The target was shikimate kinase.

Target sequence: MKTSIALIGFMGTGKTAVGKVLARKLDKKFIELDAVIEKNAGRSIPEIFRQDGEIRFRELEIEAVRDIATKKDVVIACGGGSILNTINIERLKKESVIICLSASPSVILKRTSRDMDGRPLLNVADREQQIKKLLEFRRPFYNRAADITVNTSRLNIDSVADKILEKLKGHESYHR

Starting minibinder: MEEILKSILEEFKDDPEDYKQIKGMIEAYEKAKKEGKEGDESADTVLYMILKYIDKKAKKKKQ

Backbone model:
Amino acid sequence: MKTSIALIGFMGTGKTAVGKVLARKLDKKFIELDAVIEKNAGRSIPEIFRQDGEIRFRELEIEAVRDIATKKDVVIACGGGSILNTINIERLKKESVIICLSASPSVILKRTSRDMDGRPLLNVADREQQIKKLLEFRRPFYNRAADITVNTSRLNIDSVADKILEKLKGHESYHR
Amino acid sequence: MEEILKSILEEFKDDPEDYKQIKGMIEAYEKAKKEGKEGDESADTVLYMILKYIDKKAKKKKQ
């Protein structure tokens, strides 16, 4: 029986905020994978990417997942690319139910756009289309990884957390 | 993808520190692409890193 939860999904789907609310409601510890990576590396993730590139970032991500995947009674918010290496998902599934948070491209665009202080964003339609293409590329990875998927496009953080709790009650491998 | 990254960079042309950081991430991506290490993962990753930087910067403004 699994007592941990791992949240996956693209940036802008609310993994961190939902994860914190969910952990509080379940009386579990909250872990943010990206924070573990940054702590282990002693650098921010953008710095890792700029200085050493994506391959090194993915190696550090694998190491961080290995460190946290065996933990019980935790809620883990996973970075958007963590599902791209199948070893990460295999490890997380040992103790965690995997929940994918999804949102429409337009919602993701809105949630990830710079506050322009009233100025319009440049190339909005092109950015939305690029987000759509990136989501389509990731779709088979999310589908293979997820035990449960929750669409967040029209739900606030608390409603998403409550919907996750509802779906977990029906999930045979999960134990509170 | 390169057109989208350049448009995001141009939004920061009046913010020299942010411009430098975002440009550095784009240049790392372009280097990896030139070396034959490019792929949809690399494009997704650099966009993710830029969006994460923007989000972190917005949170600092609320101090």
């Amino acid at each position: 029986m699994k007592t941990s939860i791992a949240l996956i999904g693209f940036m802008g789907t609310g993994k961190t905020a939902v994860g914190k609310v969910l952990a509080r409601k379940l009386d579990k510890k909250f872990i943010e994978l990206d924070a573990v990576i940054e702590k282990n590396a002693g650098r921010s993730i953008p710095e890792i990417f700029r200085q050493d590139g994506e391959i090194r970032f993915r190696e550090l991500e694998i190491e961080a997942v290995r460190d946290i995947a065996t933990k019980k009674d935790v809620v883990i918010a996973c970075g958007g690319g963590s599902i791209l290496n199948t070893i990460n998902i295999e490890r997380l599934k040992k103790e965690s139910v995997i929940i994918c948070l999804s949102a429409s491209p337009s919602v993701i665009l809105k949630r990830t756009s710079r506050d322009m202080d009233g100025r319009p964003l440049l190339n909005v339609a092109d950015r939305e289309q690029q987000i759509k293409k990136l989501l389509e590329f990731r779709r088979p990875f999310y589908n293979r990884a997820a035990d449960i998927t929750v669409n967040t496009s029209r739900l606030n953080i608390d409603s998403v957390a409550d919907k996750i709790l509802e779906k977990l009650k029906g999930h045979e491998s999960y134990h509170r | 993808m390169e057109e989208i990254l350049k448009s995001i960079l141009e939004e920061f042309k009046d913010d020299p520190e942010d411009y430098k950081q975002i440009k550095g991430m784009i240049e790392a991506y372009e280097k990896a692409k030139k070396e034959g290490k490019e792929g949809d993962e690399s494009a997704d990753t650099v966009l993710y890193m830029i969006l994460k930087y923007i989000d972190k910067k917005a949170k600092k403004k609320k101090q």

All structures and effects on binding are a prediction model's presumably reasonable guesses, not measurements.

## Variant 1

Together, E11→A and D40→Q worsened predicted binding relative to the starting design, the first template. Binder E11 had touched target R114, M116 and L122 and formed a salt bridge with R127, whereas binder D40 only grazed target F137. The variant could not be placed reliably, and neither edit was isolated.

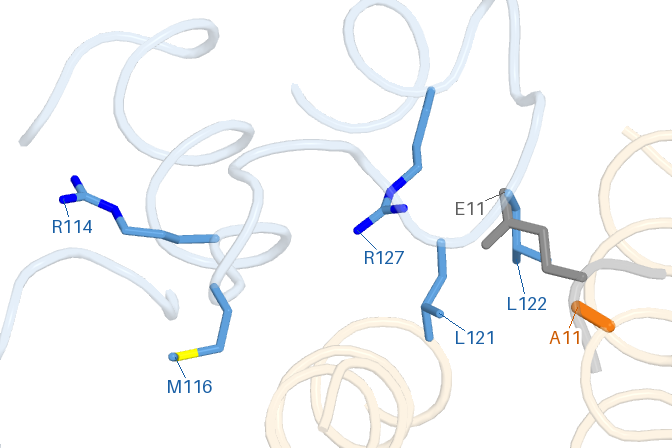
E11→A beside target R114, M116, L122 and R127, with the old side chain gray, the new orange and target residues blue. Each close-up shows one of several predicted models, with close polar atoms joined by dashes; the discussion ignores those that don't recur across predictions.

## Variant 2

In this model, F12→Y appeared to leave the binder worse at binding. The phenylalanine had rested against target R114. With tyrosine the binding geometry was uncertain, leaving the cost of the added hydroxyl unexplained.

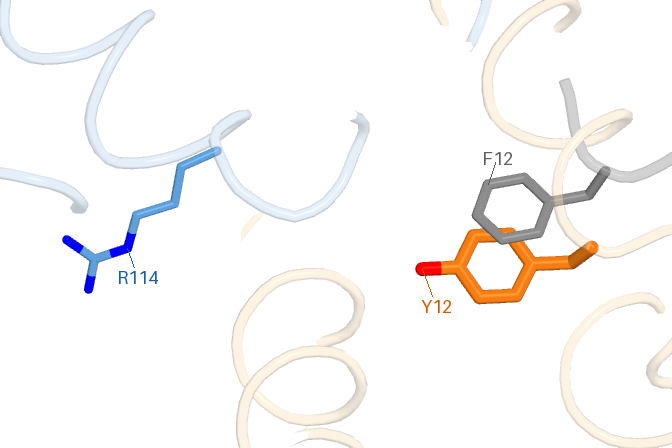
F12→Y beside target R114.

## Variant 3

With A43→L and D55→K, predicted affinity improved greatly, and this variant became the template. Neither position had held a steady contact. Now L43 packed against target L134, and K55 formed a salt bridge with target D115, as the binder shifted. Both added hydrophobic contact and charge complementarity plausibly contributed.

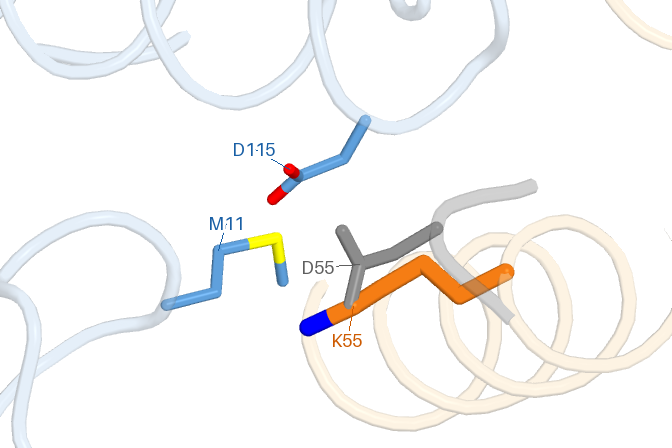
D55→K beside target M11 and D115.

## Variant 4

I4→W and M49→Y made little difference to modelled binding, and the template was kept. W4 additionally reached target R127 and I131. Y49 gained a hydrogen bond to target D34 while binder Y48 lost its own, so gains and losses may have cancelled.

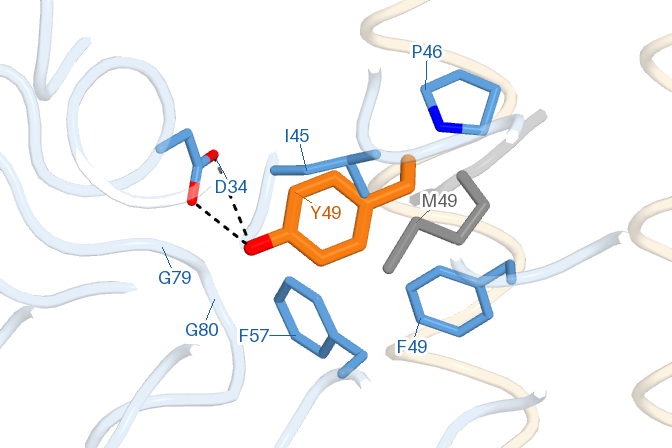
M49→Y beside target D34, I45, F49 and F57.

## Variant 5

The F12→Q, L47→M variant showed sharply reduced predicted binding. Binder F12 had lain against target M116 and R119, and binder L47 against target L122. Disturbed nonpolar packing was a possible cause, but no dependable complex emerged to confirm it.

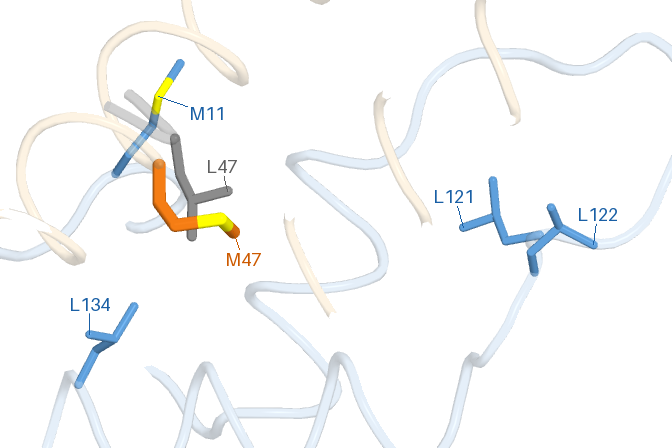
L47→M beside target M11, L121, L122 and L134.

## Variant 6

The A32→S variant was predicted to perform better than the template and replaced it. Alanine had lacked a steady contact, and serine only brushed target E54, which hardly explained the gain. Elsewhere, binder E11 acquired a backbone hydrogen bond to target R119, and binder A58 met target D117.

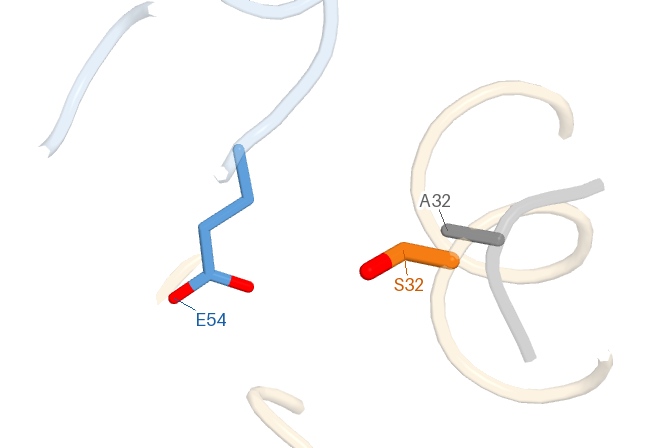
A32→S beside target E54.

## Variant 7

As a consequence of E41→Q and L51→Y, computed binding improved, and both were carried forward. Y51 kept leucine's packing against target M11, T112, D115 and M116 and added a hydrogen bond to D115, apparently suiting this mixed nonpolar and polar patch. Binder position 41 lost its charge but remained marginal.

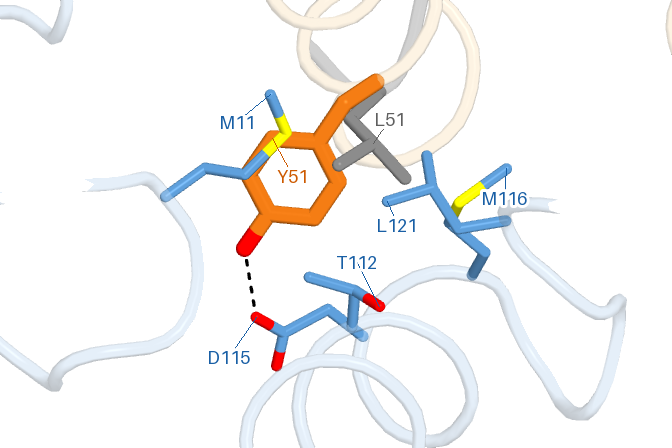
L51→Y beside target M11, T112, D115 and M116.

## Variant 8

In the model, I4→L, Q41→V, L43→V and T45→Y left binding far worse. The smaller V43 lost target L134, L4 lost target L122, and V41 stayed peripheral. Y45 traded threonine's hydrogen bond with target R58 for one with E61 and left F49. Its wider contacts did not rescue the combination.

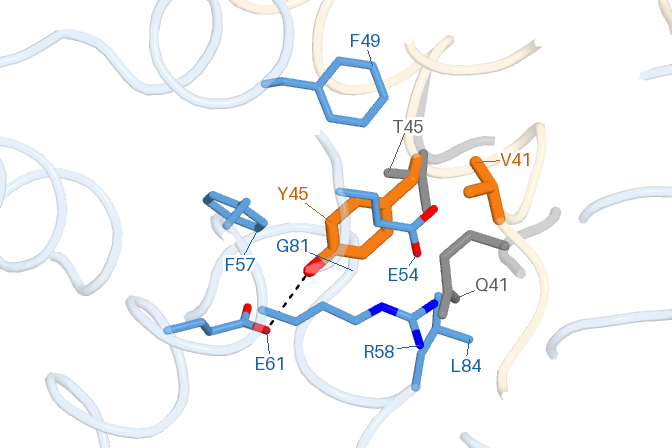
T45→Y and Q41→V beside target F49, E54, R58, E61 and L84.

## Variant 9

With L43→K and K52→R, expected affinity worsened markedly. K43 gave up leucine's hydrophobic contact with target L134. R52 kept the salt bridge to target D34 and added one to target E38, but left I45. Extra ion pairs seemingly could not replace the packing.

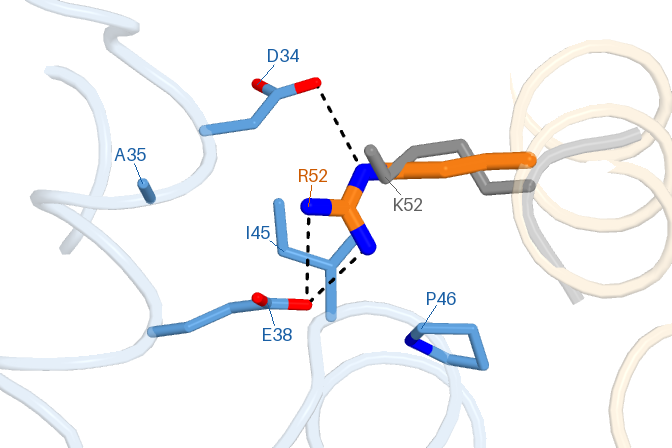
K52→R beside target D34, E38 and I45.

## Variant 10

Q21→D and Y51→N made predicted binding much weaker. D21 lost glutamine's hydrogen bond to target R50, despite its complementary charge. N51 retained only target T112, probably being too short to span tyrosine's patch, and the binder shifted.

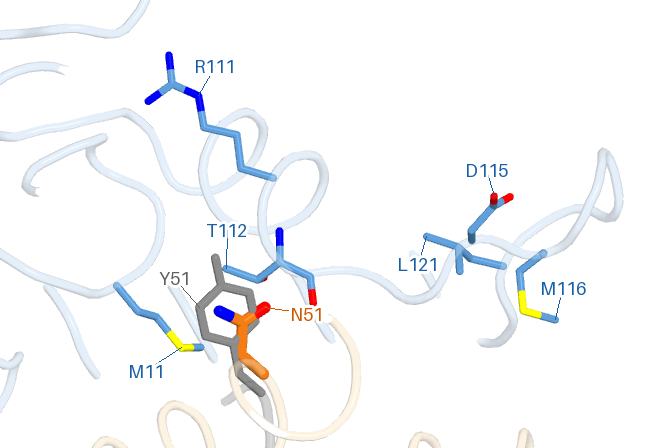
Y51→N beside target M11, T112, D115 and M116.

## Variant 11

The S42→M, D44→L variant showed reduced binding in the prediction. L44 still touched target F10 and R138 but could not keep aspartate's salt bridge to R138. M42, replacing an unengaged serine, merely skimmed target E54. Binder I4 and L43 also lost target L122 and L134, respectively, which may have contributed.

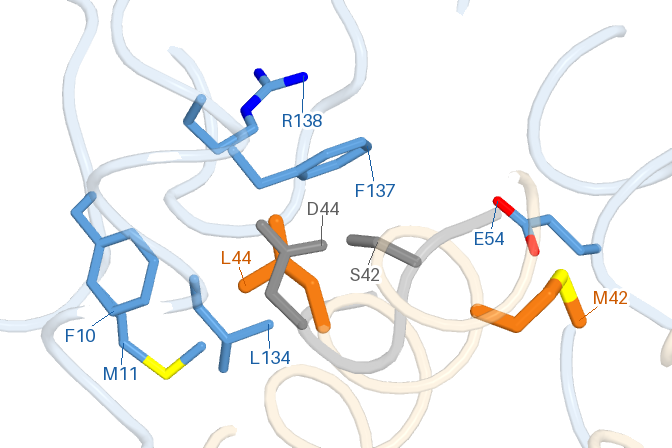
D44→L and S42→M beside target F10, E54, L134 and R138.

## Variant 12

The S7→Y, M49→W variant was computed to perform far worse than the template. Y7 exchanged serine's hydrogen bond to the target N123 backbone for packing against V124. W49 kept methionine's partners, target I45, F49 and F57, but its bulk may have displaced binder K52, which lost packing against target D34 and I45.

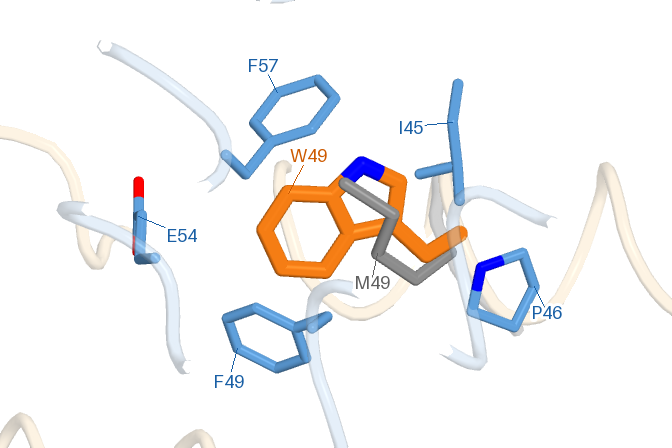
M49→W beside target I45, F49 and F57.

## Variant 13

Following F12→E and Y29→I, predicted binding worsened severely. The original rings had lain against target R119 and F49, respectively. Their removal presumably cost useful packing, although the variant's placement was too uncertain to interpret.

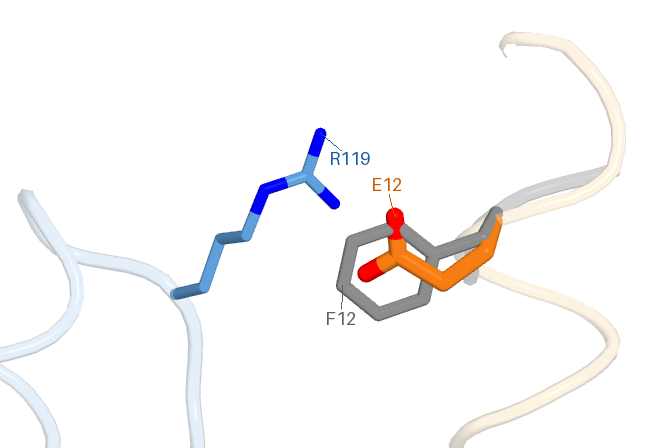
F12→E beside target R119, with the variant laid onto the template's pose.

## Variant 14

In this model, Q21→E and Y51→F appeared to leave binding much poorer. E21 replaced a hydrogen bond to target R50 with a salt bridge. F51 lost target D115 and M116, and binder K55 stopped packing against D115. This suggested an anchoring role for the tyrosine hydroxyl, though both variants that removed it also acidified position 21.

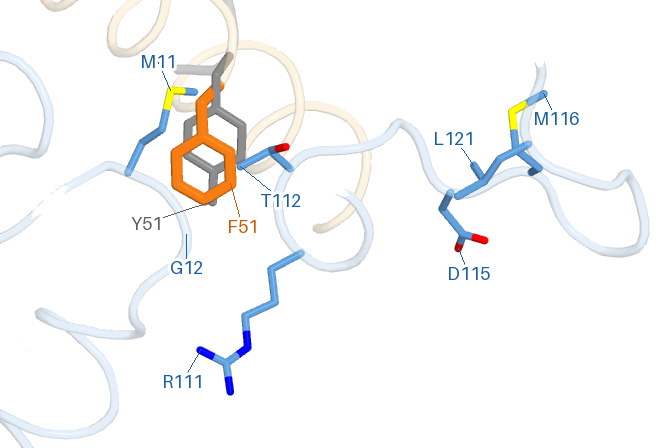
Y51→F beside target M11, T112, D115 and M116.

## Variant 15

With F12→Y, E38→D, I54→L and K61→R, predicted affinity improved, giving a new template. Y12 and L54 preserved contacts with target R119 and M116, and D38 newly grazed target F137. R61 turned a marginal contact with target D117 into a salt bridge, a plausible but unisolated contributor. F12→Y, unfavorable alone in the starting design, was thus accommodated here.

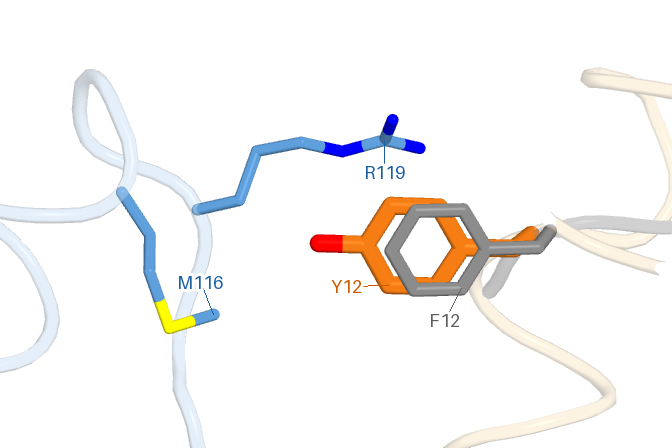
F12→Y beside target M116 and R119.

## Variant 16

D44→L and L47→I left modelled binding about the same and were not retained. L44 again forfeited the salt bridge to target R138, but I47 added target M11 and L121, and binder Q41 and T45 hydrogen-bonded to R138. These gains may have compensated.

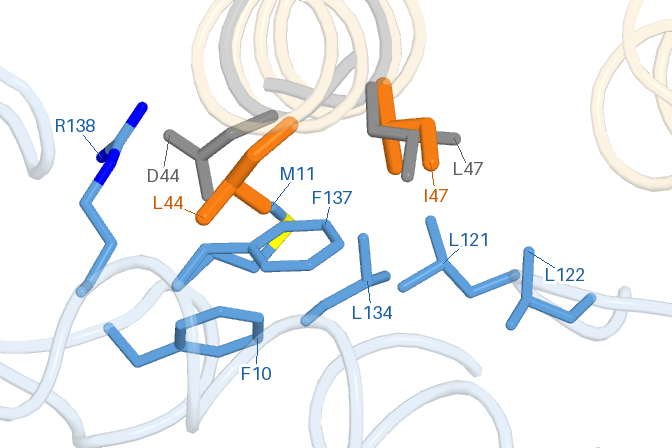
D44→L and L47→I beside target F10, M11, L121, L134 and R138.

## Variant 17

The Y48→V, K55→R variant showed greatly reduced predicted binding. Y48 had fitted against target M11, G79 and G80 and hydrogen-bonded to D34, whereas the short valine scarcely reached the surface. R55, although still positive, lost the salt bridge to target D115. Either loss could have mattered.

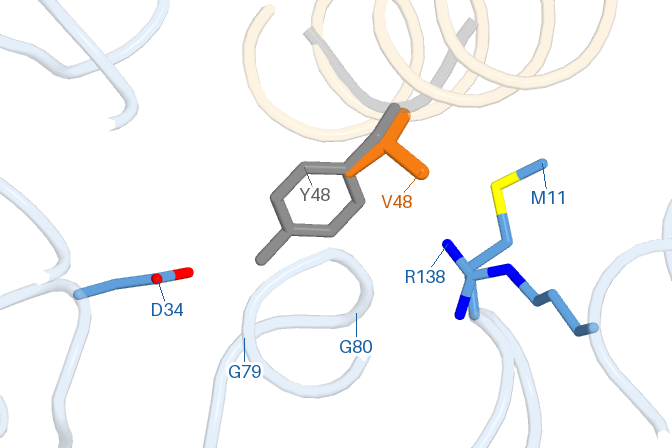
Y48→V beside target M11, D34, G79 and G80.

## Variant 18

The S32→A, K52→L variant was predicted to perform on par with the template, which was kept. A32 lost the hydrogen bond that serine by now made to target E54. L52 lost the salt bridge to target D34 but kept I45 and added P46, nonpolar packing that perhaps offset the losses.

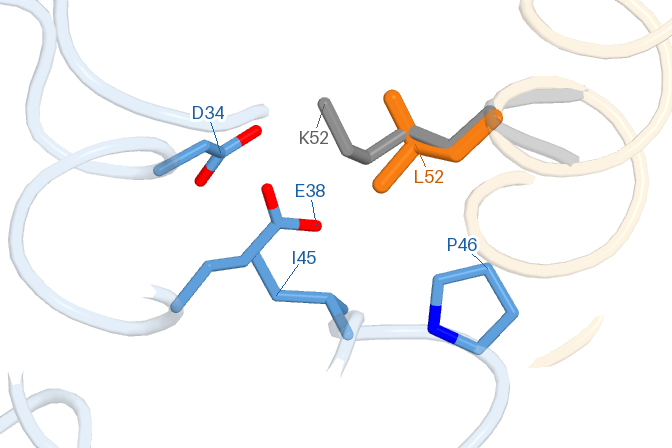
K52→L beside target D34, I45 and P46.

## Variant 19

The consequence of K37→L was improved predicted binding, and the edit was retained. In this binder loop, lysine had touched target I55, while leucine covered both E54 and I55, plausibly a better match for their nonpolar surfaces. Binder Q41 also gained a hydrogen bond to target E54.

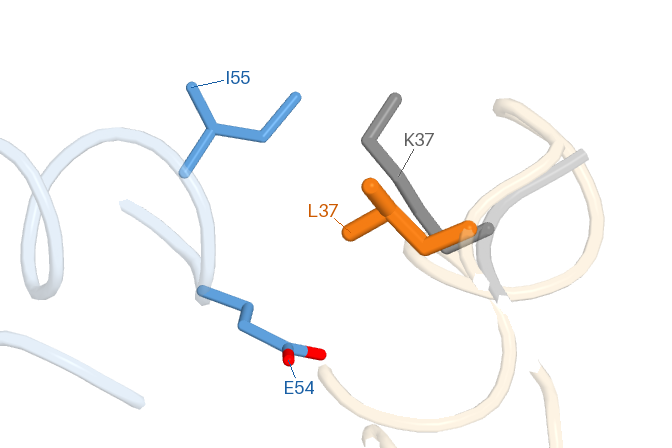
K37→L beside target E54 and I55.

## The final design and the target's preferences

Variant 19 was the best overall, with a confidently modelled interface and far better predicted binding than the start. It carried F12→Y, A32→S, K37→L, E38→D, E41→Q, A43→L, L51→Y, I54→L, D55→K and K61→R.

Final sequence: MEEILKSILEEYKDDPEDYKQIKGMIEAYEKSKKEGLDGDQSLDTVLYMIYKYLKKKAKKRKQ

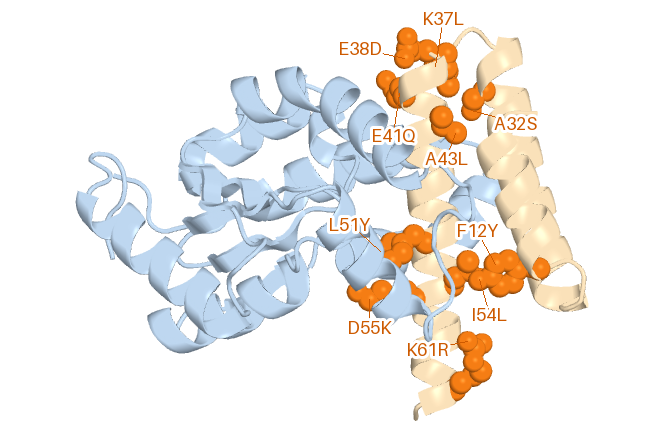
The final complex, with the target pale blue, the binder pale orange and side chains differing from the start as orange spheres.

The predictions favored an interface carried by the binder's third helix: a compact threonine at 45 bonding to target E54 and R58, tyrosines at 48 and 51 combining packing with hydrogen bonds to target D34 and D115, and methionine at 49 against target I45, F49 and F57. They also favored lysine at 55 and arginine at 61 opposite target D115 and D117, an aromatic ring at 12, glutamine at 21, and leucines at 37 and 43. Binder positions 44 and 52 could exchange salt bridges for packing in some combinations.

The predictions disfavored variants that shortened either third-helix interface tyrosine at 48 or 51, removed the ring at 12, acidified 21, replaced leucine at 43, or placed tyrosine at 45 or tryptophan at 49. These preferences were mostly inferred from combined edits, and only the gains at 32 and 37 were isolated.